# Tuning a minibinder against cytidine deaminase

The target is the CMP/dCMP-type deaminase domain of cytidine deaminase from Haemophilus influenzae. Its binding site combines a largely hydrophobic helical surface with neighbouring loops and a strand that carries an arginine.

Target sequence: DHQDDLINQAILAANQSHCPYSNSPHGIAILFKNGDMVTGRYAENAAFNPSLPALQTALNFAYLNDKKLSDIERIVMAEKALKLSHKTMAETLLSTLTSVELEYYSL

The binder has 93 residues and faces the site with its first two helices.

Starting sequence: SDDYEFFLEILEIAKGLIKKVEEYKDNKLIIPVFLTNLKQLKSYVKNSYNEKAKNGTLTKEVKELLIEAYKAATLAIKLVSKRAKEIEEEENN

Folding the sequences together gives this model.
């Protein structure tokens, strides 16, 4: 559903990715039960390791805005996986932090 | 994509996490996650500085942000690492 506000926020975050080497942008949007949202974008440099995954950035903003992981309602990743994908890594990290499953939108 | 705004975001994350160490100090699951994230952030900032300096693309404004982000991440890592060690010692008693 292109009318889904959370998916649109994840797409906007993905479009802000700094990924000149992989050309594989991704973004995360997290919706909390009170209607607040945070987003995170992906960033890489020539070394790739470390890159800054969008999920980590979104979680950092959640912490900075005093959001609790137990208050997460939905999490969406938007990704164009041309040379690499962060889907599985994001799903694995989320499974250790919350029962909310990652929603995935392919760009 | 404006390099200045991007590295400002990185600086804000590093400085903000310093403030959050105290709030999460007793969370044995979150503290290692903070440490890993901060080490990634510090390395990313260092690599970005070196890359831009080598390319001749390091502007004065971005340089200042990168230096400040590196300092903030270094301090945050010290604080989180100290707390992680304290947790480990508490579990060994």
């Amino acid at each position: 559903d292109h009318q889904d506000d959370l998916i649109n926020q994840a797409i906007l975050a993905a479009n802000q990715s700094h990924c000149p080497y992989s050309n594989s942008p991704h973004g995360i949007a997290i919706l909390f039960k009170n209607g607040d949202m945070v987003t995170g974008r992906y960033a890489e440099n020539a070394a790739f390791n470390p890159s800054l995954p969008a999920l980590q950035t979104a979680l950092n903003f959640a912490y900075l805005n005093d959001k609790k992981l137990s208050d997460i309602e939905r999490i969406v990743m938007a990704e164009k996986a041309l040379k690499l994908s962060h889907k599985t890594m994001a799903e694995t990290l989320l499974s250790t932090l919350t029962s909310v499953e990652l929603e995935y939108y392919s760009l | 994509s404006d390099d200045y705004e991007f590295f400002l975001e990185i600086l804000e994350i590093a400085k903000g996490l310093i403030k959050k160490v105290e709030e999460y100090k007793d969370n044995k699951l979150i503290i290692p996650v903070f440490l890993t994230n901060l080490k990634q952030l510090k390395s990313y900032v260092k690599n970005s500085y070196n890359e831009k300096a080598k390319n001749g693309t390091l502007t004065k404004e971005v340089k200042e942000l990168l230096i400040e982000a590196y300092k903030a991440a270094t301090l945050a890592i010290k604080l989180v690492s100290k707390r992680a060690k304290e947790i480990e010692e508490e579990e060994n008693n």

All structures and binding changes here come from computer prediction, and none was measured in an experiment. Each round mutates the running best and is compared with it.

## Round 1: p.Gln40His

What happens when p.Gln40His puts a ring on the binder's helix 2?

Prediction: The mutation is expected to be harmless. Histidine rests against target Pro50 just as glutamine does, which may explain the tie. The starting design remains the running best.

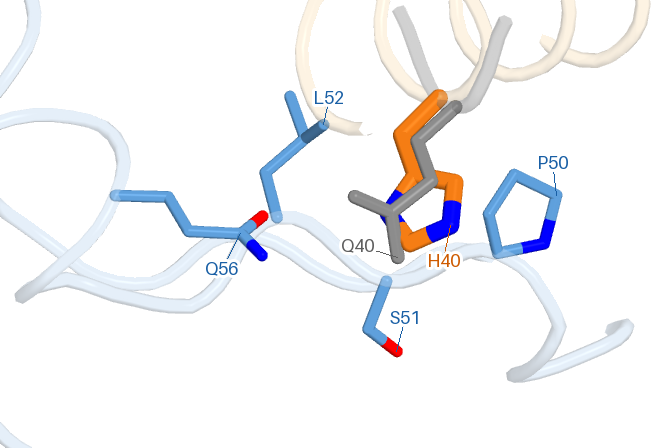
The p.Gln40His site by target Pro50, with the old side chain gray, the new one orange and target residues blue. Dashes in these pictures mark polar contacts in a single prediction; the text follows the consensus of the predictions, so the two can differ.

## Round 2: p.Asn37Thr

Can one small polar residue replace another on helix 2, as in p.Asn37Thr?

Prediction: The variant is a poorer predicted binder. Asn37 hydrogen-bonds to target Gln56 and Asn60, and the shorter, branched threonine may not reach them. Its placement is too uncertain to confirm this. Asn37 stays.

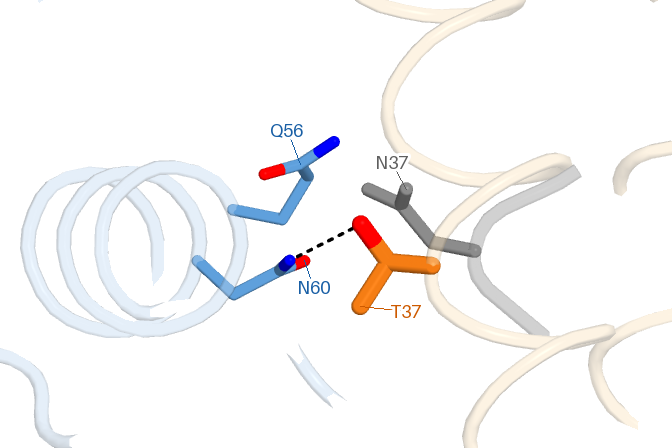
Target Gln56 and Asn60 beside p.Asn37Thr.

## Round 3: p.Glu51Trp

How does helix 2 take a bulky aromatic in place of an acid, p.Glu51Trp?

Prediction: This design is predicted to bind slightly worse. Glutamate hydrogen-bonds to target Tyr21, whereas tryptophan only grazes target Ala46, apparently giving up a polar contact for little packing. The mutation is dropped.

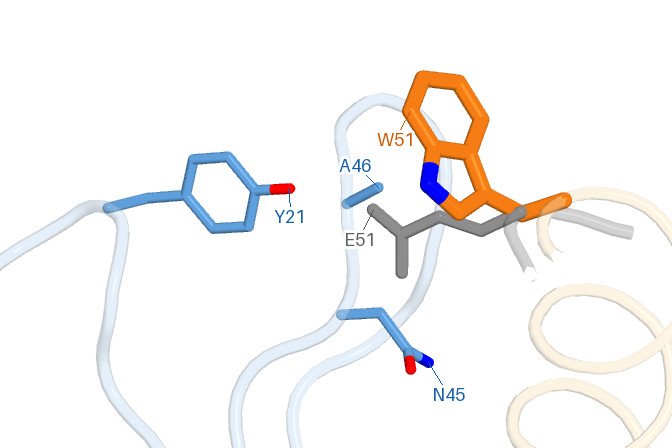
The p.Glu51Trp site with target Tyr21, Asn45 and Ala46.

## Round 4: p.Tyr24Leu

What follows when p.Tyr24Leu trades a ring for an aliphatic side chain on helix 1?

Prediction: The result is a far better predicted binder. Tyrosine only brushes target Tyr63 and Lys67, while leucine nestles against Tyr63 and adds a backbone hydrogen bond to it. Binder Leu17 and Lys20 also gain contacts with Tyr63, suggesting that the smaller residue lets the helix settle around that ring. This becomes the running best.

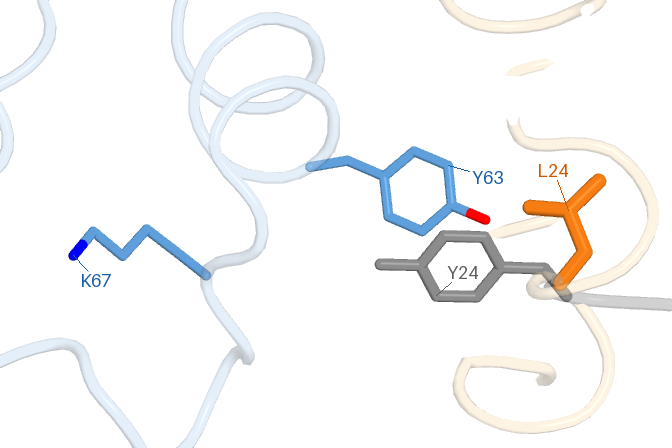
Target Tyr63 and Lys67 beside p.Tyr24Leu.

## Round 5: p.Gln40Arg

What does a longer, positively charged side chain do on helix 2, with p.Gln40Arg?

Prediction: A stronger binder is expected. In the running best, Gln40 only skims the target loop from Pro50 to Pro53. Arginine lies against both prolines and hydrogen-bonds to the backbone of target Ser51, probably thanks to its reach. Arg40 is carried forward.

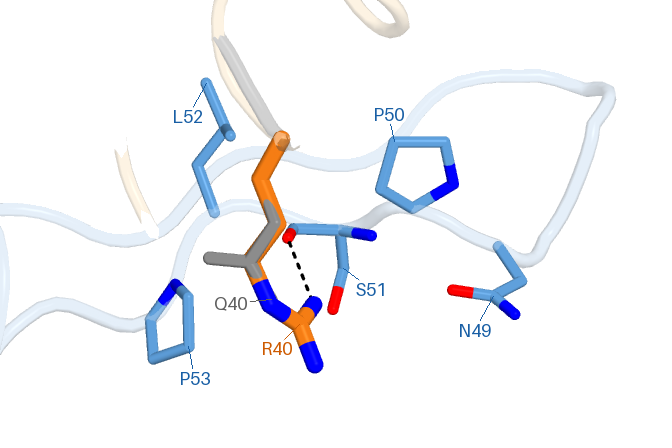
The p.Gln40Arg site along the target loop from Asn49 to Pro53.

## Round 6: p.Phe34Leu/p.Asn37Tyr/p.Glu51Tyr

How does p.Phe34Leu/p.Asn37Tyr/p.Glu51Tyr, which redistributes aromatics along helix 2, fare?

Prediction: Together the mutations are predicted to be harmful. Leu34 keeps phenylalanine's contacts with target Asn60 and Tyr63 but loses Leu59. Tyr37 extends beyond target Gln56 to Leu52, Thr57 and Asn60, hydrogen-bonding to Thr57, while Tyr51 lacks even glutamate's light contacts. Binder Ile30 and Val33 lose target Leu97 and Leu93, respectively, so hydrophobic packing may suffer, though no single mutation can be blamed. None is kept.

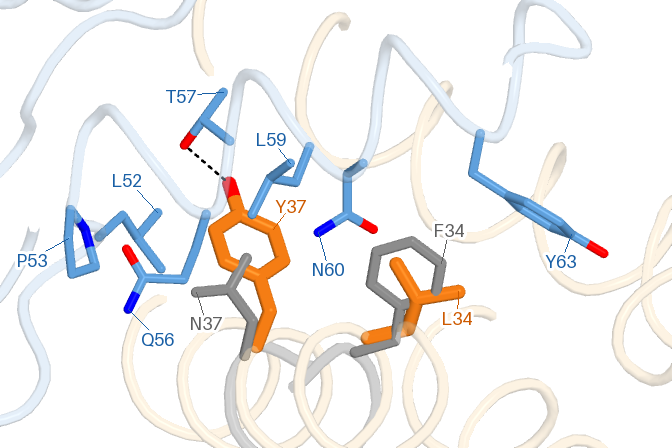
The p.Phe34Leu/p.Asn37Tyr pair with target Gln56, Thr57, Leu59, Asn60 and Tyr63.

## Round 7: p.Leu24Phe

What if p.Leu24Phe gives this helix 1 position a ring without tyrosine's hydroxyl?

Prediction: The variant is predicted to bind far worse. Phenylalanine keeps leucine's packing and backbone hydrogen bond with target Tyr63, so these contacts do not explain the drop. Since both aromatics trail leucine, a ring may simply be a poor fit here. Leu24 stays.

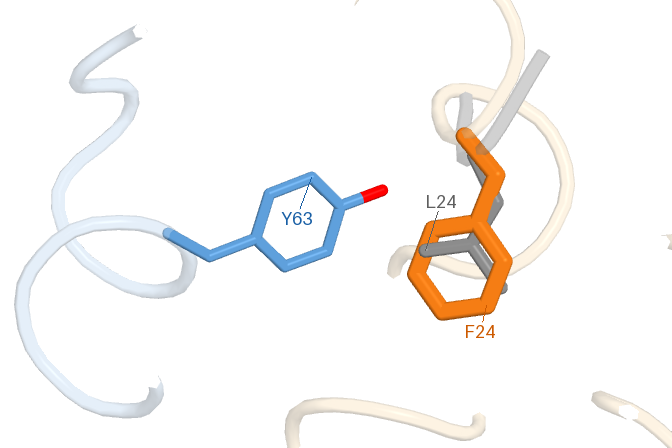
Target Tyr63 beside p.Leu24Phe.

## Round 8: p.Ile30Leu

Does moving a side-chain branch on helix 2, through p.Ile30Leu, matter?

Prediction: Binding is expected to stay about the same. Both isomers touch target Leu97, and leucine exchanges target Leu59 for Leu69, plausibly an even hydrophobic trade. The running best keeps Ile30.

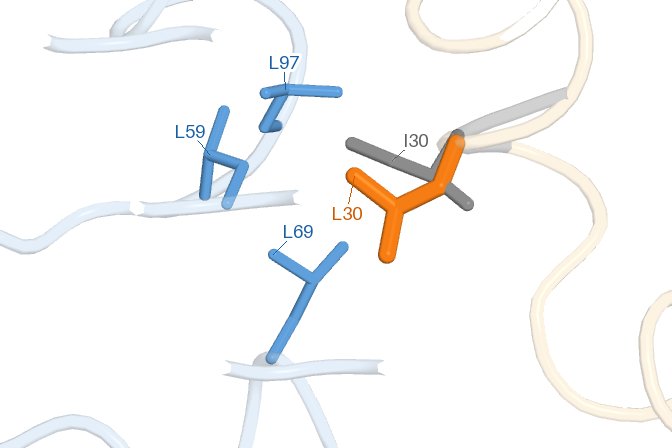
The p.Ile30Leu site among target Leu59, Leu69 and Leu97.

## Round 9: p.Glu51Ile

What comes of p.Glu51Ile, a branched hydrophobe replacing the acid on helix 2?

Prediction: This is a comparable predicted binder. Glu51 now makes only glancing contact with target Tyr21, Asn45 and Ala46, so there seems little to lose. Isoleucine leans on Ala46 without evident benefit and is not adopted.

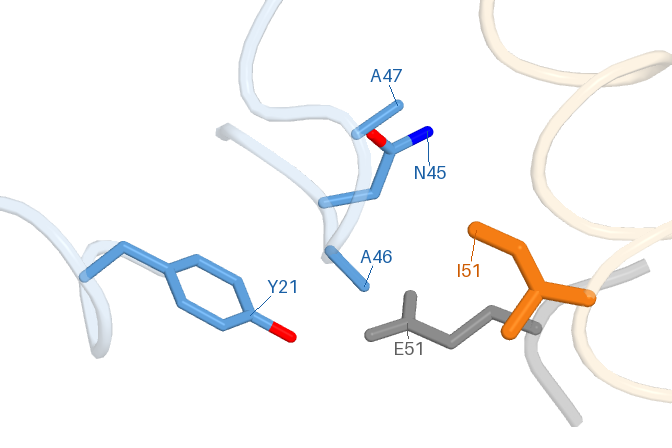
Target Tyr21, Asn45, Ala46 and Ala47 around p.Glu51Ile.

## Round 10: p.Ser48Leu

How does helix 2 respond when p.Ser48Leu swaps a hydroxyl for a larger nonpolar group?

Prediction: A weaker binder is expected. Serine hydrogen-bonds to target Asn45, whereas leucine finds no lasting partner. The backbone hydrogen bond from binder Tyr44 to Asn45 also disappears, suggesting a looser hold on this loop. Ser48 stays.

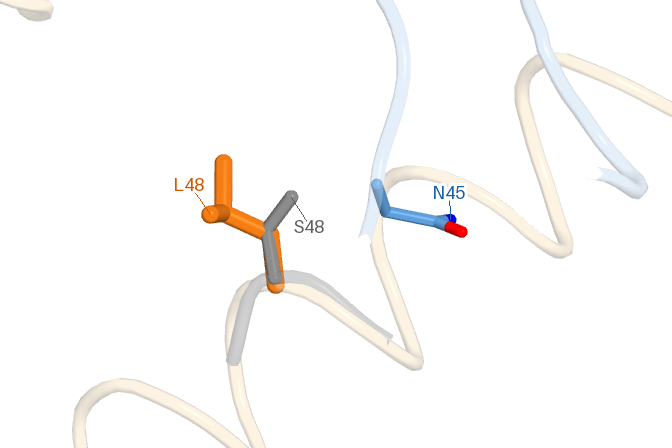
The p.Ser48Leu site beside target Asn45.

## Round 11: p.Glu12Val

What is the effect of removing a charge from helix 1 with p.Glu12Val?

Prediction: The change is predicted to be harmless. Glutamate lies against target Phe61, while the shorter valine scarcely reaches Phe61 or Leu64. That packing appears dispensable, but with nothing gained, Glu12 remains.

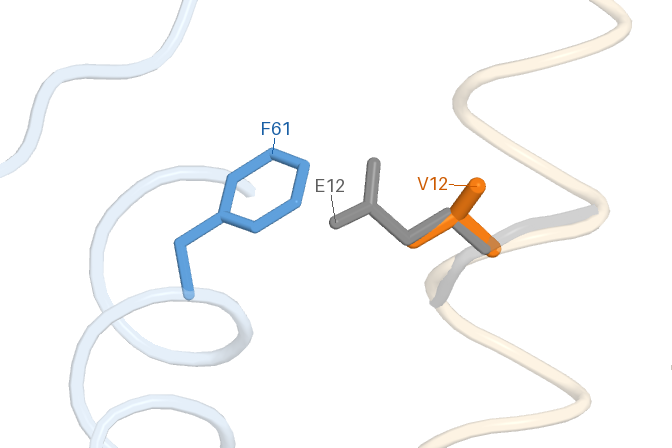
Target Phe61 beside p.Glu12Val.

## Round 12: p.Phe6Val/p.Arg40Gln/p.Glu51Met

What happens when p.Phe6Val/p.Arg40Gln/p.Glu51Met alters both helices at once?

Prediction: The combination is a slightly better predicted binder. On helix 1, Val6 keeps phenylalanine's contact with target Ala43, loses Arg41 and Leu52, and gains His18. On helix 2, Gln40 retains only Pro50 of arginine's target partners, and Met51 makes no stable contact where glutamate made faint ones.

Elsewhere, binder Asp3 meets target His18, and binder Asn37 regains a hydrogen bond to target Asn60. These gains may offset the loss of the previously helpful arginine, but the credit cannot be divided. All three mutations enter the running best.

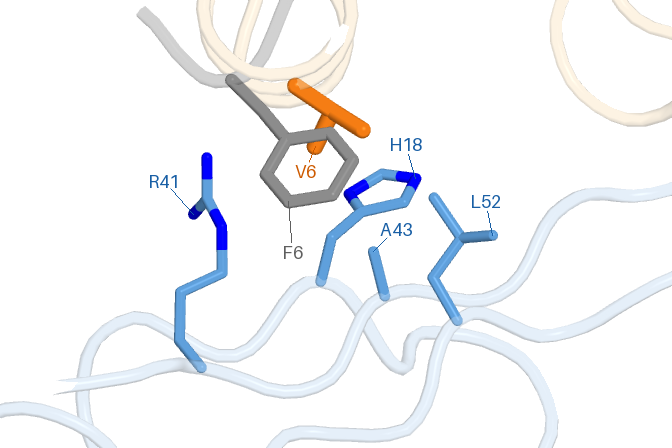
The p.Phe6Val site with target His18, Arg41, Ala43 and Leu52.

## Round 13: p.Asn27Tyr/p.Val33Tyr/p.Ser48Leu

How does added bulk in the binder's connecting loop and helix 2, p.Asn27Tyr/p.Val33Tyr/p.Ser48Leu, play out?

Prediction: This design is expected to be a far weaker binder. Tyr27 keeps asparagine's contact with target Tyr63 and adds Lys67 and Lys68, hydrogen-bonding to the Lys67 backbone. Tyr33 retains valine's target partners, Leu93 and Leu97, and hydrogen-bonds to Thr96. Leu48 presses on target Asn45, which Ser48 now only brushes.

Meanwhile, binder Phe34 loses target Leu59, and binder Ser43 loses target Pro50. The larger residues may win local contacts at the expense of the overall fit, though their separate effects are unknown. The set is discarded.

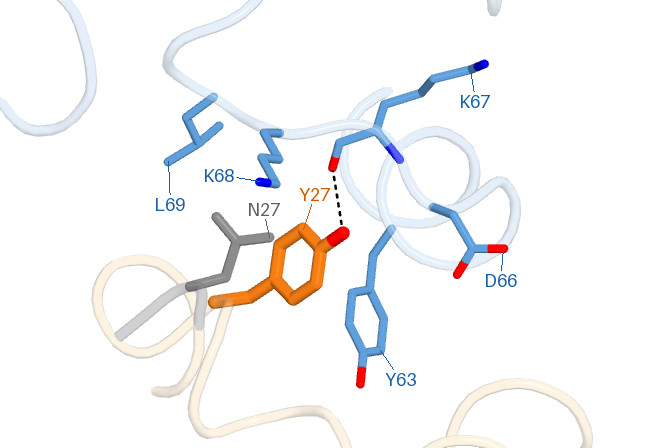
Target Tyr63, Lys67 and Lys68 around p.Asn27Tyr.

## Round 14: p.Asp2Ser/p.Val6Leu/p.Lys20Tyr

What does p.Asp2Ser/p.Val6Leu/p.Lys20Tyr, all on helix 1, do to binding?

Prediction: The trio is predicted to bind worse. Ser2 loses aspartate's faint contact with target His18, and Leu6 trades His18 for target Arg41 while keeping Ala43. Tyr20 preserves lysine's contacts with target Tyr63, but loses Leu64 and the salt bridge to Asp66. That missing charge pair is a plausible cause, although it is not tested alone. The running best is unchanged.

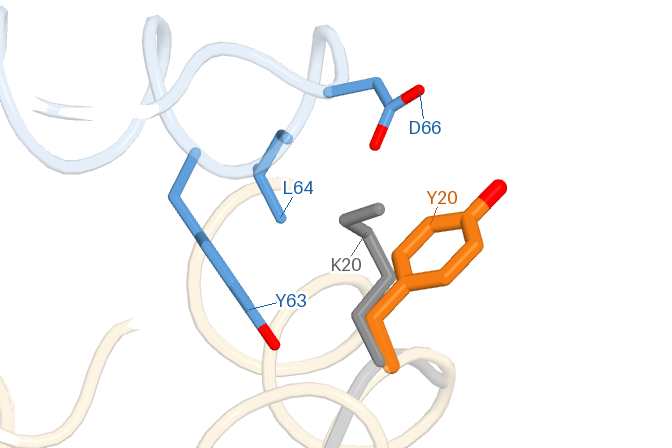
The p.Lys20Tyr site with target Tyr63, Leu64 and Asp66.

## Round 15: p.Asp26Gly

What if p.Asp26Gly removes the side chain at the end of helix 1?

Prediction: Little change in binding is expected. Aspartate has no consistent target partner and glycine only grazes target Lys68, so this position probably contributes little. Asp26 stays.

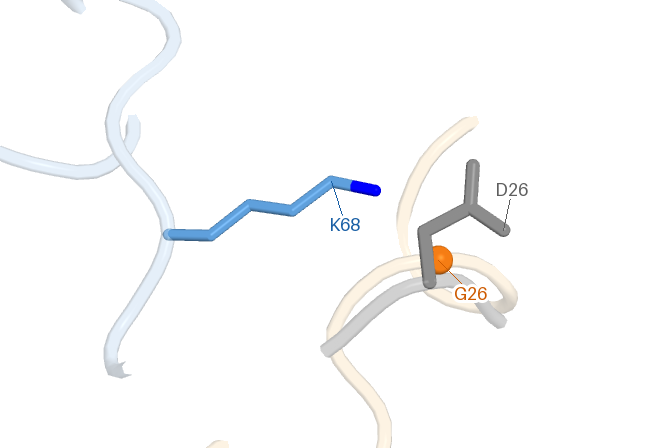
Target Lys68 near p.Asp26Gly.

## Round 16: p.Tyr44Phe

How much does a hydroxyl on helix 2 count, judging by p.Tyr44Phe?

Prediction: Its removal is predicted to be harmless. The hydrogen bond to the backbone of target Glu44 goes, but the ring still sits against target Ala43, Glu44, Asn45 and Leu52 and adds Pro50. Ring packing seems to matter more than the hydroxyl. Tyr44 is retained.

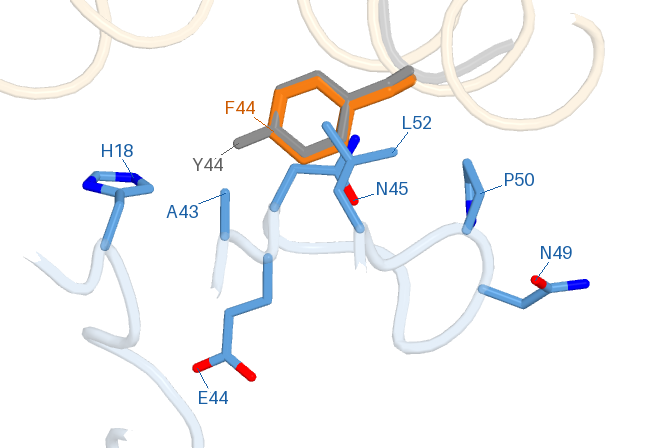
The p.Tyr44Phe site with target Ala43, Glu44, Asn45, Pro50 and Leu52.

## Round 17: p.Asn47Thr

What results when p.Asn47Thr exchanges an amide for a hydroxyl on helix 2?

Prediction: The variant is predicted to bind about equally well. Asparagine hydrogen-bonds to the backbone of target Asn49, while threonine only skims target Asn45, Ala47 and Pro50. The bond may be worth little because water competes for it. Asn47 stays.

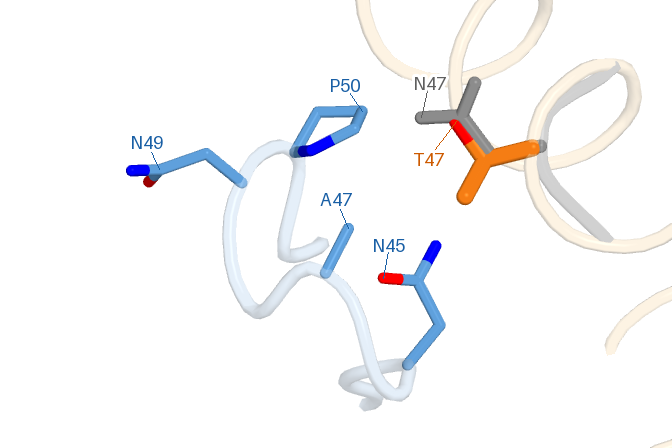
Target Asn45, Ala47, Asn49 and Pro50 around p.Asn47Thr.

## What this target wants from a binder

The overall best is the round 12 design, a far better predicted binder than the start, with a confidently modelled interface. It carries p.Phe6Val/p.Tyr24Leu/p.Glu51Met, position 40 having returned to glutamine.

Final sequence: SDDYEVFLEILEIAKGLIKKVEELKDNKLIIPVFLTNLKQLKSYVKNSYNMKAKNGTLTKEVKELLIEAYKAATLAIKLVSKRAKEIEEEENN

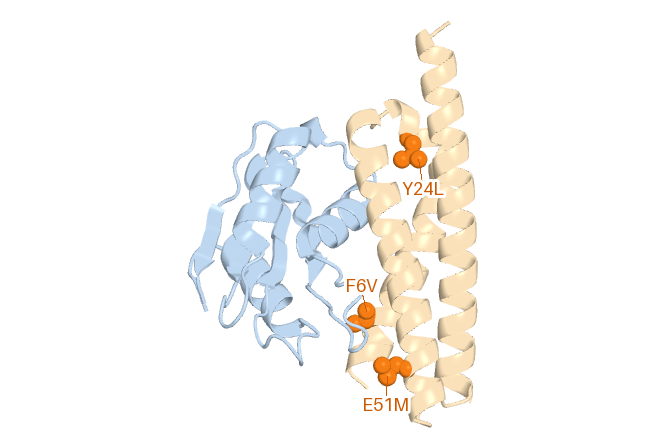
The final complex, with the target pale blue, the binder pale orange and side chains that differ from the start as orange spheres.

Above all, the predictions favor leucine at binder position 24, joining Leu17, Lys20 and Phe34 around target Tyr63. They also favor Asn37 near target Gln56 and Asn60, and the small, polar Ser48 near target Asn45. Less certainly, combined mutations support keeping Lys20 opposite target Asp66, along with the hydrophobic face of binder Ile30, Val33 and Phe34 against the target's leucines.

At the target's loops, either tyrosine or phenylalanine serves at binder position 44, and arginine at 40 is predicted to help on its own, though the best design does without it. Binder positions 12, 26 and 47 tolerate the substitutions tried, and 51 accepts isoleucine.

The predictions argue against aromatics at 24, threonine at 37, leucine at 48 and, mildly, tryptophan at 51. They also disfavor enlarging 27, 33 and 48 together, even though the larger side chains make new contacts.